# Mutations in a nanobody against a Nocardioides DUF541 protein

The target is a DUF541 domain-containing protein from Nocardioides.

Target sequence: MRTITVVGHGSTRVVPDTAALRVGAAHQGTSLAEALAGASSAGEAVVAVARRHVDAANVSSRDLSVWPAHDHGGRPAGFQARHGYTILCPDLALAGKIVTELATEVGDRLQVDGVTLEVADTAAAEVGAREAAYADALARASHLAALAGVRLGEVRAVVEGGAAGPMTGGPEALARRDVSFEPGQSTLSQTLTVTWSVT

Starting nanobody, numbered sequentially rather than by an antibody scheme: EVQLVESGGGVVQPGGSLRLSCAASGFWFFLFAMSWVRQAPGKGPEWVSSISKTGGTTYYADSVKGRFTISRDNSKNTLYLQMNSLRPEDTALYYCARENRRQTGYYDKSSQGTLVTVSS

The two are predicted to dock like this:
Amino acid sequence: MRTITVVGHGSTRVVPDTAALRVGAAHQGTSLAEALAGASSAGEAVVAVARRHVDAANVSSRDLSVWPAHDHGGRPAGFQARHGYTILCPDLALAGKIVTELATEVGDRLQVDGVTLEVADTAAAEVGAREAAYADALARASHLAALAGVRLGEVRAVVEGGAAGPMTGGPEALARRDVSFEPGQSTLSQTLTVTWSVT
Amino acid sequence: EVQLVESGGGVVQPGGSLRLSCAASGFWFFLFAMSWVRQAPGKGPEWVSSISKTGGTTYYADSVKGRFTISRDNSKNTLYLQMNSLRPEDTALYYCARENRRQTGYYDKSSQGTLVTVSS
């Protein structure tokens, strides 16, 4: 059986609409128990701030860690505890407000690990990228059939390749006195491997 | 781009005063603890002073306690070091540094430095 197999490439432009805030609540105490209690208290403040702006489903705990602390001279200074959180902000302007309120209300116990800009729902973009990938595969296969002096027949196989996800942004790149985020544009990509029979 | 640019160095007589400034840009200054570090000619770096994110807590090396005051203005993205009662042993290149959140005394960005010379 004679066939033509090609890899089609397709993409769709997407604009990030959601910010993922990765933050921590940290406290240094003279004992392990004090450090953990202080981190828990700071974490409650993080959650309280976040819950004023986003639903509970958008606030998640990540990790809790504790380690020995040292002063600036390198001498033992008790323990540091940290509770990590992810806050999903579906409005980029809201994300800046949340970071500012966290900095004010959690203060020195706040840590910000980073902010990434994401696309919350990629379903429509995935459909568009897949459609473009198939059109590209068909165009490539049609051209090859013409070069080979054959006619393109029925589709024999379609194999979906891996998708490349949308992109990220960082807080240092956008830093100002007032916290703000600029999403830019990203690309969601798909590949399809398609096989046609030929006559 | 992350930048730290210091100023205010110079030559002063013993007992005199200087005020150093460090202007920060390219990052959220208010989220970072900051430090001053100095390096005397032919010697290794010596930690001088640190200040918490909010400015609520300050720390000093024993050699400068009572003479130096660290401060910050988060609305201007600026770190300061007021140096009083200066001594010849304070002669050094002074630079500001952004503290790494994971470990006290580790810095992930520093300025190039400004020279302070204390001599009669």
């Amino acid at each position: 059986m004679r066939t033509i197999t090609v890899v089609g490439h397709g993409s769709t432009r997407v604009v990030p609409d959601t910010a993922a805030l990765r933050v921590g609540a940290a406290h240094q105490g003279t004992s392990l128990a004090e450090a953990l209690a202080g981190a828990s208290s700071a974490g409650e403040a993080v959650v309280a701030v976040a819950r004023r702006h986003v639903d509970a489903a958008n606030v998640s705990s990540r990790d809790l860690s504790v380690w020995p602390a040292h002063d600036h001279g390198g001498r033992p200074a008790g323990f540091q505890a940290r509770h990590g959180y992810t806050i999903l902000c579906p409005d980029l302007a809201l994300a800046g407000k949340i970071v500012t309120e966290l900095a004010t209300e959690v203060g020195d116990r706040l840590q910000v690990d980073g902010v990434t800009l994401e696309v919350a729902d990629t379903a429509a973009a995935e459909v568009g990228a897949r459609e473009a990938a198939y059109a590209d595969a068909l165009a490539r296969a049609s051209h090859l059939a013409a070069l080979a002096g054959v006619r393109l027949g029925e589709v024999r196989a379609v194999v979906e390749g891996g998708a490349a996800g949308p992109m990220t942004g960082g807080p240092e790149a956008l830093a100002r006195r007032d916290v703000s985020f600029e999403p830019g544009q990203s690309t969601l990509s798909q590949t399809l491997t398609v096989t046609w029979s030929v006559t | 781009e992350v930048q730290l640019v210091e100023s205010g160095g110079g030559v002063v007589q013993p007992g005199g005063s200087l005020r150093l400034s460090c202007a920060a840009s390219g990052f959220w200054f208010f989220l970072f603890a900051m430090s001053w570090v100095r390096q005397a000619p032919g010697k290794g770096p010596e930690w001088v002073s640190s200040i918490s994110k909010t400015g609520g807590t300050t720390y000093y090396a024993d050699s400068v306690k009572g003479r130096f005051t660290i401060s910050r203005d988060n609305s201007k993205n600026t770190l300061y070091l007021q140096m009083n009662s200066l001594r010849p042993e304070d002669t050094a290149l002074y630079y500001c540094a952004r503290e790494n959140r994971r470990q006290t005394g580790y810095y992930d960005k520093s300025s190039q430095g400004t020279l302070v010379t204390v001599s009669s």

Every structure here, and every gain, loss or tie, is computed rather than measured.

Mutant 1 is K53Q. In the starting nanobody, Lys53 lies against target Asp108 and hydrogen-bonds with it, using both backbone and side chain. Predicted affinity increases, and this mutant becomes the best design so far. Gln53 stays against Asp108 and keeps the bond made by its own backbone, but its side chain now bonds to the backbone of target Leu110. A neutral amide, shorter than lysine, probably fits this stretch of exposed main chain better.

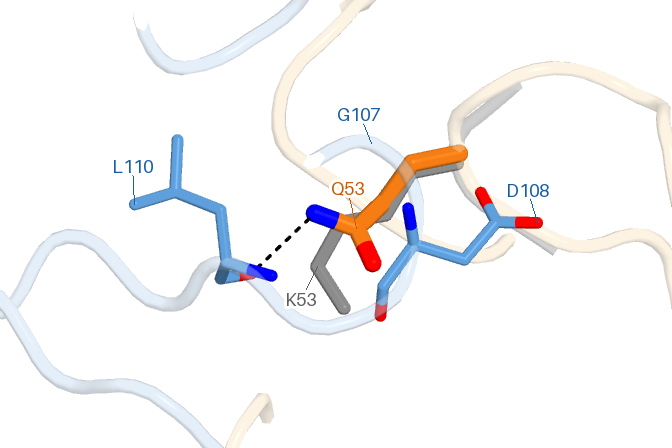
K53Q beside target Gly107, Asp108 and Leu110, with the old side chain in gray, the new one in orange and target residues in blue. The close-ups each come from a single predicted structure, whose polar contacts are dashed; the text counts only contacts that most of the models share.

Mutant 2 adds R101Q. Binder Arg101 hydrogen-bonds through its backbone to target Gln111, bonds to the backbone of Val112 and rests against Asp113. The mutant comes out ahead in the prediction, and the mutation is carried forward. Gln101 preserves the hydrogen bonds and leans on Gln111 instead of Asp113. A shorter, uncharged side chain may settle more easily along this target strand.

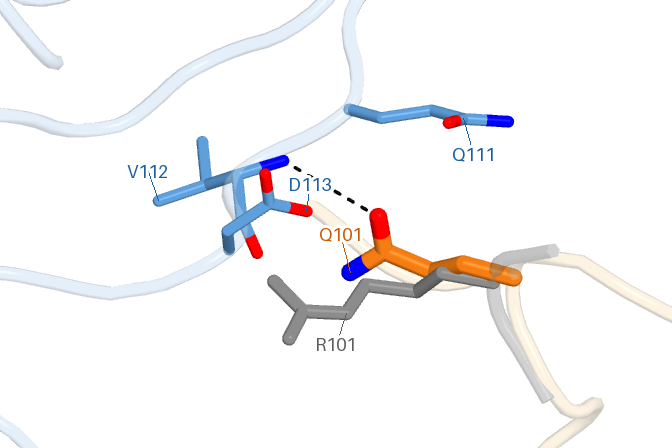
R101Q with target Gln111, Val112 and Asp113.

Mutant 3 carries Y59M, replacing a binder ring that sits against target His72. Predicted affinity is essentially unchanged, so Tyr59 stays. Met59 also contacts His72, although binder Ser50 loses its close packing with that histidine. A flexible nonpolar side chain seems able to stand in for the aromatic ring without adding anything.

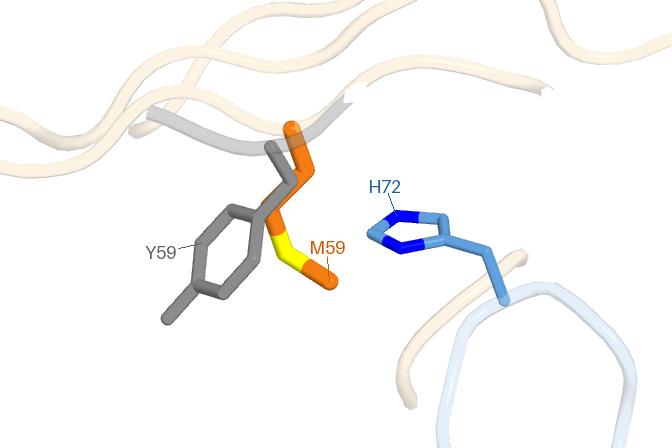
Y59M next to target His72.

Mutant 4 is Q101L. Binder Gln101 lies along target Gln111, bonds to it through the main chain and also bonds to the backbone of Val112. The prediction puts the mutant level with the best design so far, which keeps Gln101. Leu101 retains the Gln111 contacts, but its side chain cannot hydrogen-bond, and the link to Val112 disappears. That bond looks dispensable, suggesting that the earlier gain comes from removing arginine or from fitting against Gln111.

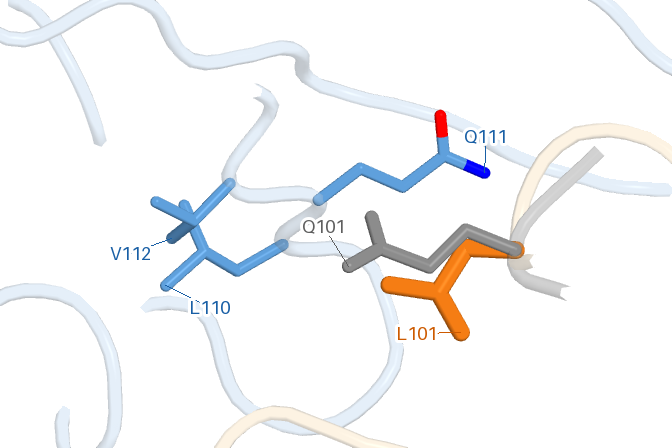
Q101L alongside target Leu110, Gln111 and Val112.

Mutant 5 combines G26S/L31I/S52D. In the binder, Gly26 has no stable target contact, Leu31 touches target Val112, and Ser52 sits against and hydrogen-bonds to target Asp108. The mutant falls far behind in the prediction and is dropped. It cannot be placed reliably on the target, so its contacts are unknown. Repulsion between the new Asp52 and target Asp108 is a plausible cause, but the three mutations cannot be separated.

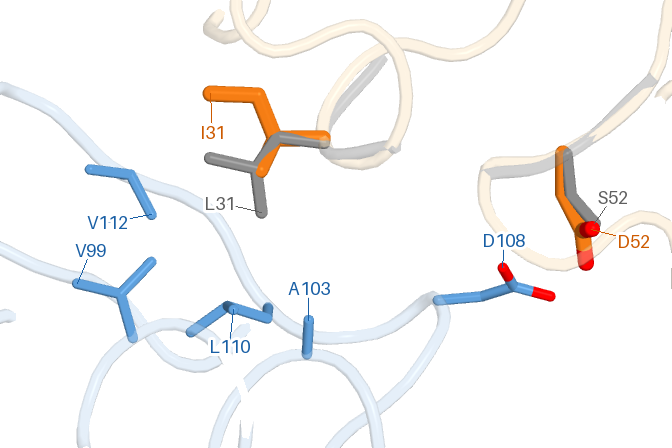
L31I and S52D, overlaid on the earlier design's pose, with target Val99, Ala103, Asp108, Leu110 and Val112.

Mutant 6 carries T104V. Binder Thr104 rests against Asp71 and His72 in a target loop. There is no appreciable change in predicted affinity, and threonine is retained. Valine has nearly the same shape, with a methyl in place of the hydroxyl, and touches the same residues. This contact appears to depend on shape more than polarity.

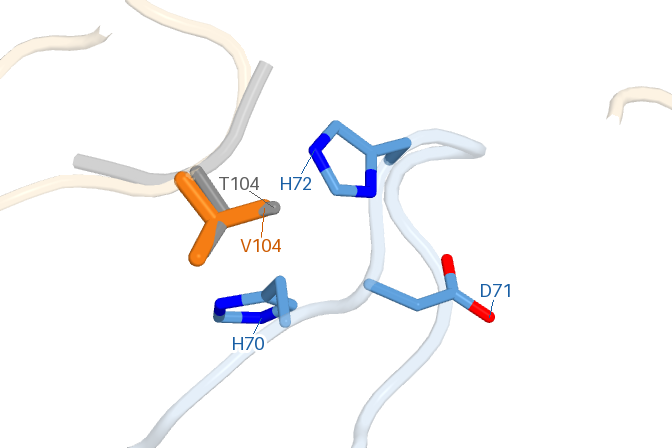
T104V with target His70, Asp71 and His72.

Mutant 7 is T54K. Binder Thr54 fits against target Gly107 and Asp108, hydrogen-bonding to the aspartate with both its backbone and its hydroxyl. Predicted affinity decreases sharply, and the mutation is discarded. Lys54 keeps the backbone bond and the Gly107 contact and reaches the backbone of target Thr104, but its side chain no longer bonds to or lies against Asp108. Although its charge complements the aspartate, lysine is probably too long for this close approach to the loop.

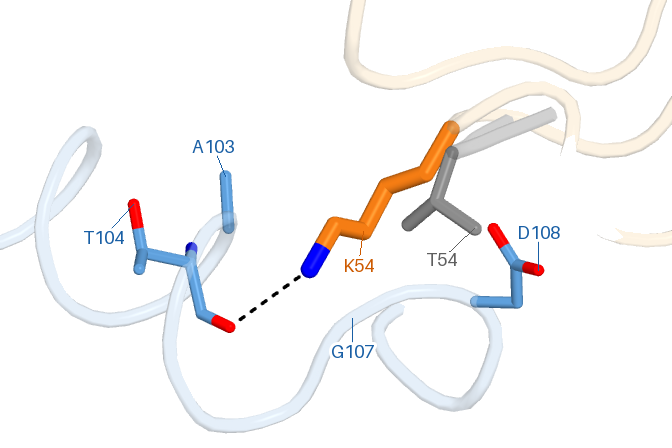
T54K with target Ala103, Thr104, Gly107 and Asp108.

Mutant 8, T54H, replaces the same threonine at target Gly107 and Asp108 with a ring. It comes out far behind the best design so far in the prediction, so Thr54 remains. His54 makes the same kinds of contact with the same residues, and the contacts therefore do not explain the loss. The bulkier side chain may be accommodated only with strain.

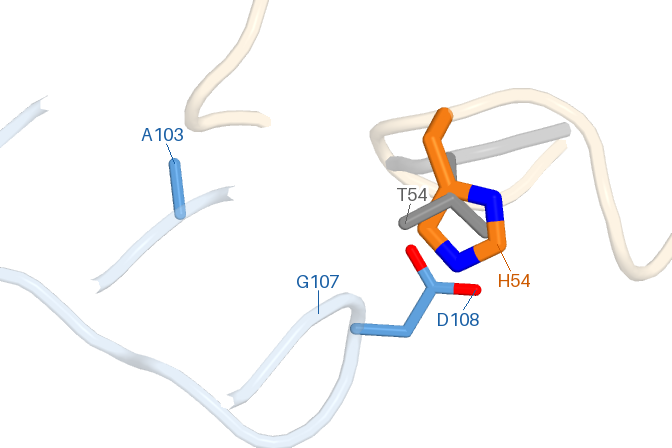
T54H with target Ala103, Gly107 and Asp108.

Mutant 9 combines S52T/G56K/R98K. Binder Ser52 touches and hydrogen-bonds to target Asp108, Gly56 only grazes that residue, and Arg98 has no lasting contact with the target. Predicted affinity increases, and all three mutations join the best design so far. Thr52 engages Asp108 as serine does, Lys56 remains marginal and Lys98 stays off the interface, while binder Trp28 loses contact with target Val99. These contacts offer no clear explanation. Threonine might stiffen the binder loop, or Lys56 might attract Asp108 from a distance, but no single mutation can be credited.

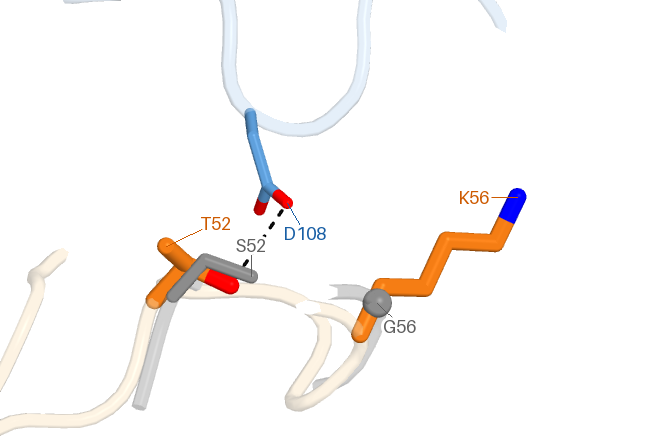
S52T and G56K near target Asp108.

Mutant 10 is G26L. In the best design so far, Gly26 brushes target Ala173 and Ala175. The two designs tie in the prediction, and glycine is kept. Leu26 makes only a glancing contact with target Glu172. The position seems to lie at the rim of the interface, where added nonpolar bulk finds little to bury against.

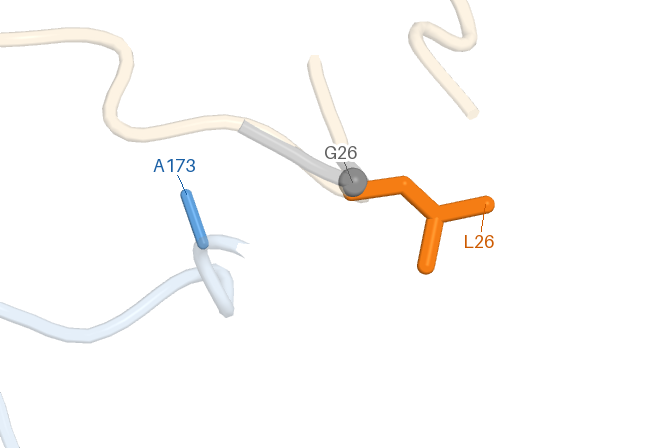
G26L near target Ala173.

Mutant 11 combines W28V/K56N/E99H. Binder Trp28 spans target Val115, Ala173, Val179 and Phe181, Lys56 lightly touches target Asp108, and Glu99 hydrogen-bonds to target His72. A large decrease in predicted affinity follows, and none of the mutations is kept. Val28 reaches only Val179, Asn56 remains peripheral, and His99 has no consistent partner. Elsewhere, binder Leu31 gains contact with target Val99, while binder Gln53 and Thr104 lose their packing against Asp108 and Asp71, respectively. Uncovering the hydrophobic patch and losing the His72 bond are both likely costs, in unknown proportions.

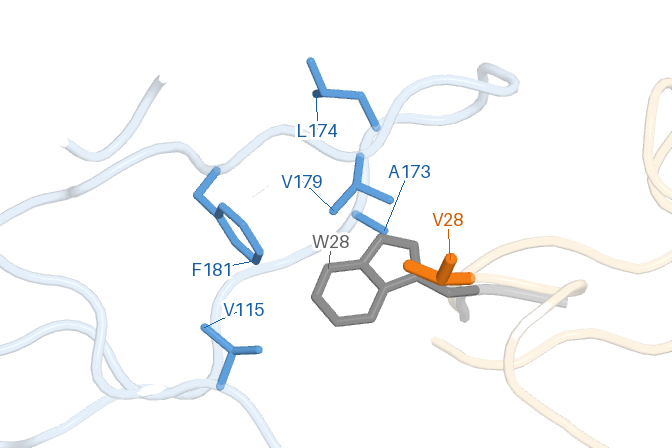
W28V with target Val115, Ala173, Leu174, Val179 and Phe181.

Mutant 12 carries Q53R/R102L/T104K. Binder Gln53 bonds to target Asp108 and the Leu110 backbone. Binder Arg102 forms a salt bridge with target Asp113 while lying against the like-charged Arg82, and binder Thr104 touches Asp71 and His72. The prediction places this mutant far behind, and it is set aside. Arg53 still contacts Asp108 and Leu110, but bonds to the backbone of Gly107 instead of Leu110. Leu102 loses the salt bridge and only skims target Trp67 and Arg82. Lys104 keeps His72, leaves Asp71 and hydrogen-bonds to target Gln28. The lost polar contacts with Leu110 and Asp113 may be responsible, though no mutation is tested alone.

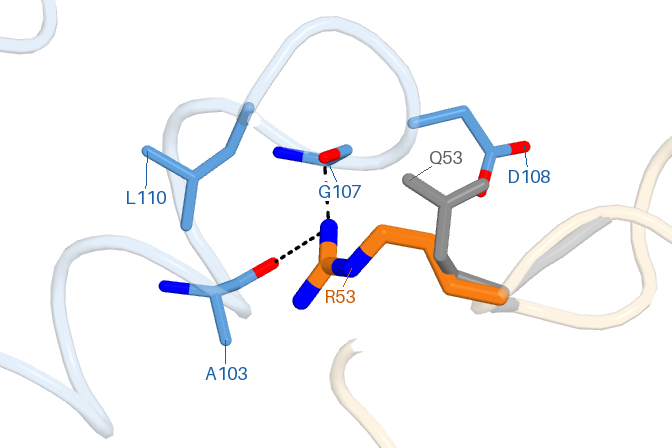
Q53R with target Ala103, Gly107, Asp108 and Leu110.

Mutant 13 is T54S, which removes a methyl group from the binder threonine lying against target Gly107 and Asp108. Predicted affinity holds steady, and the best design so far keeps Thr54. Ser54 gives up the packing but preserves the backbone and hydroxyl bonds to Asp108, while binder Arg102 gains packing and a backbone hydrogen bond with target Trp67. Taken with the lysine and histidine mutants, this suggests that position 54 needs a small side chain with a hydroxyl.

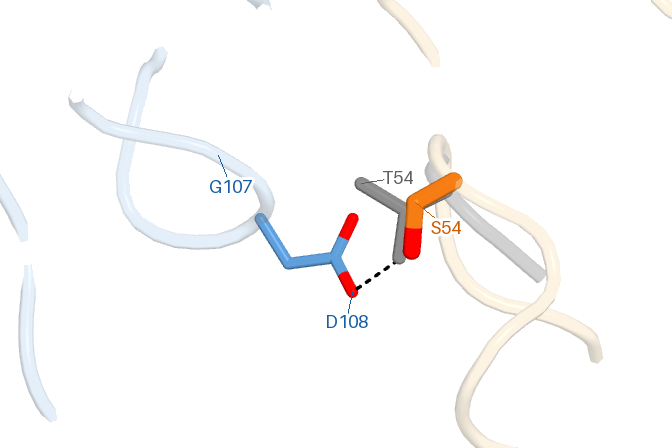
T54S beside target Gly107 and Asp108.

Mutant 14 combines T52S/R102Y/T104I. In the binder, Thr52 bonds to target Asp108, Arg102 pairs with target Asp113 close to Arg82, and Thr104 meets target Asp71 and His72. The mutant comes out neither ahead nor behind in the prediction and is not carried forward. Ser52 keeps the Asp108 contacts, Tyr102 hydrogen-bonds to Asp113 and rests on Gln111, and Ile104 touches His72 but not Asp71. Tyrosine may make up for the salt bridge by still engaging Asp113 while avoiding repulsion from Arg82, although opposing effects of the three mutations could also cancel.

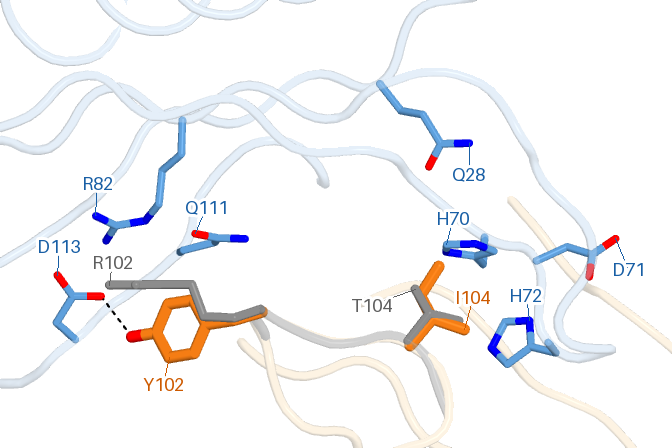
R102Y and T104I with target residues including Asp71, His72, Arg82, Gln111 and Asp113.

Mutant 15 is F27M. Binder Phe27 makes only faint contact with target Ala173 and Leu174. Predicted affinity stays about the same, and phenylalanine is retained. Met27 is just as loosely engaged, now with target Ala175 and Arg176, and binder Leu31 picks up a contact with target Val99. Like position 26, this position appears to contribute little directly.

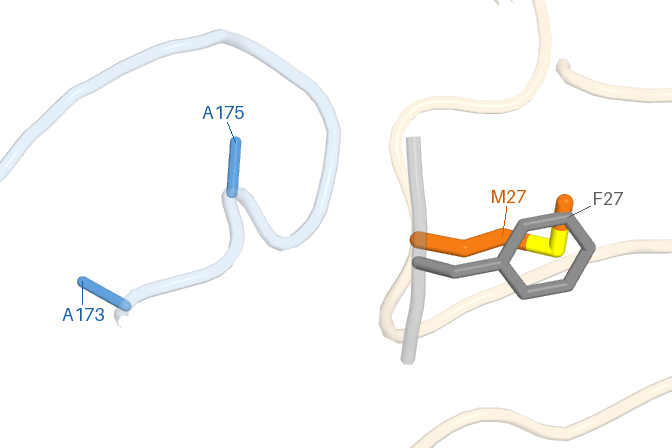
F27M near target Ala173 and Ala175.

The best design overall is mutant 9, which differs from the start by S52T/K53Q/G56K/R98K/R101Q. It comes out far ahead of the starting nanobody in the prediction, and its interface is modelled with confidence.

Final sequence: EVQLVESGGGVVQPGGSLRLSCAASGFWFFLFAMSWVRQAPGKGPEWVSSITQTGKTTYYADSVKGRFTISRDNSKNTLYLQMNSLRPEDTALYYCAKENQRQTGYYDKSSQGTLVTVSS

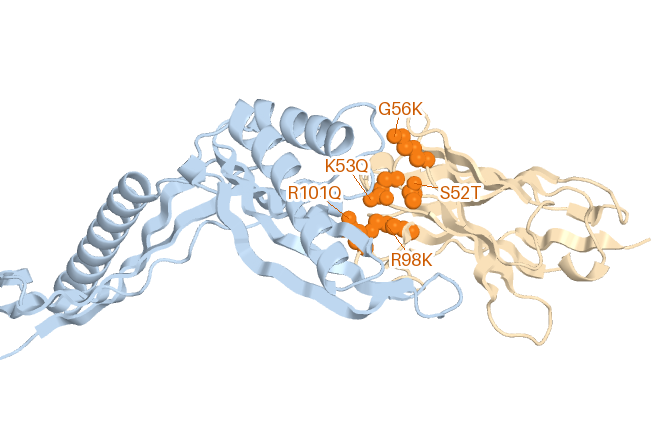
The final complex, with the target in pale blue, the binder in pale orange and the side chains that differ from the start as orange spheres.

The predictions favor a binder that fits closely around target Asp108 with compact, neutral, polar side chains: threonine or serine at 52 and 54, and glutamine at 53 to reach the Leu110 backbone. Along the target strand from Gln111 to Asp113, they favor glutamine or leucine over arginine at binder position 101. Position 102 appears to need a partner for Asp113, such as arginine or possibly tyrosine.

The modelled interface also rests on a hydrophobic patch and on target His72. Binder Trp28 covers target Val115, Ala173, Val179 and Phe181, with binder Phe30 and Leu31 on neighboring nonpolar residues, so a large aromatic side chain at 28 seems worth keeping. His72 is held by hydrogen bonds with binder Ser50 and Glu99 and enclosed by Trp47, Tyr59 and Thr104. Methionine at 59 and valine at 104 are tolerated without predicted gain, as are the rim mutations at 26 and 27.

The clearest things to avoid are lysine and histidine at 54, each of which greatly lowers predicted affinity on its own. With less certainty, because they occur only in combinations, the predictions also argue against an acid at 52, a small side chain at 28, histidine at 99, and the grouping of arginine at 53, leucine at 102 and lysine at 104.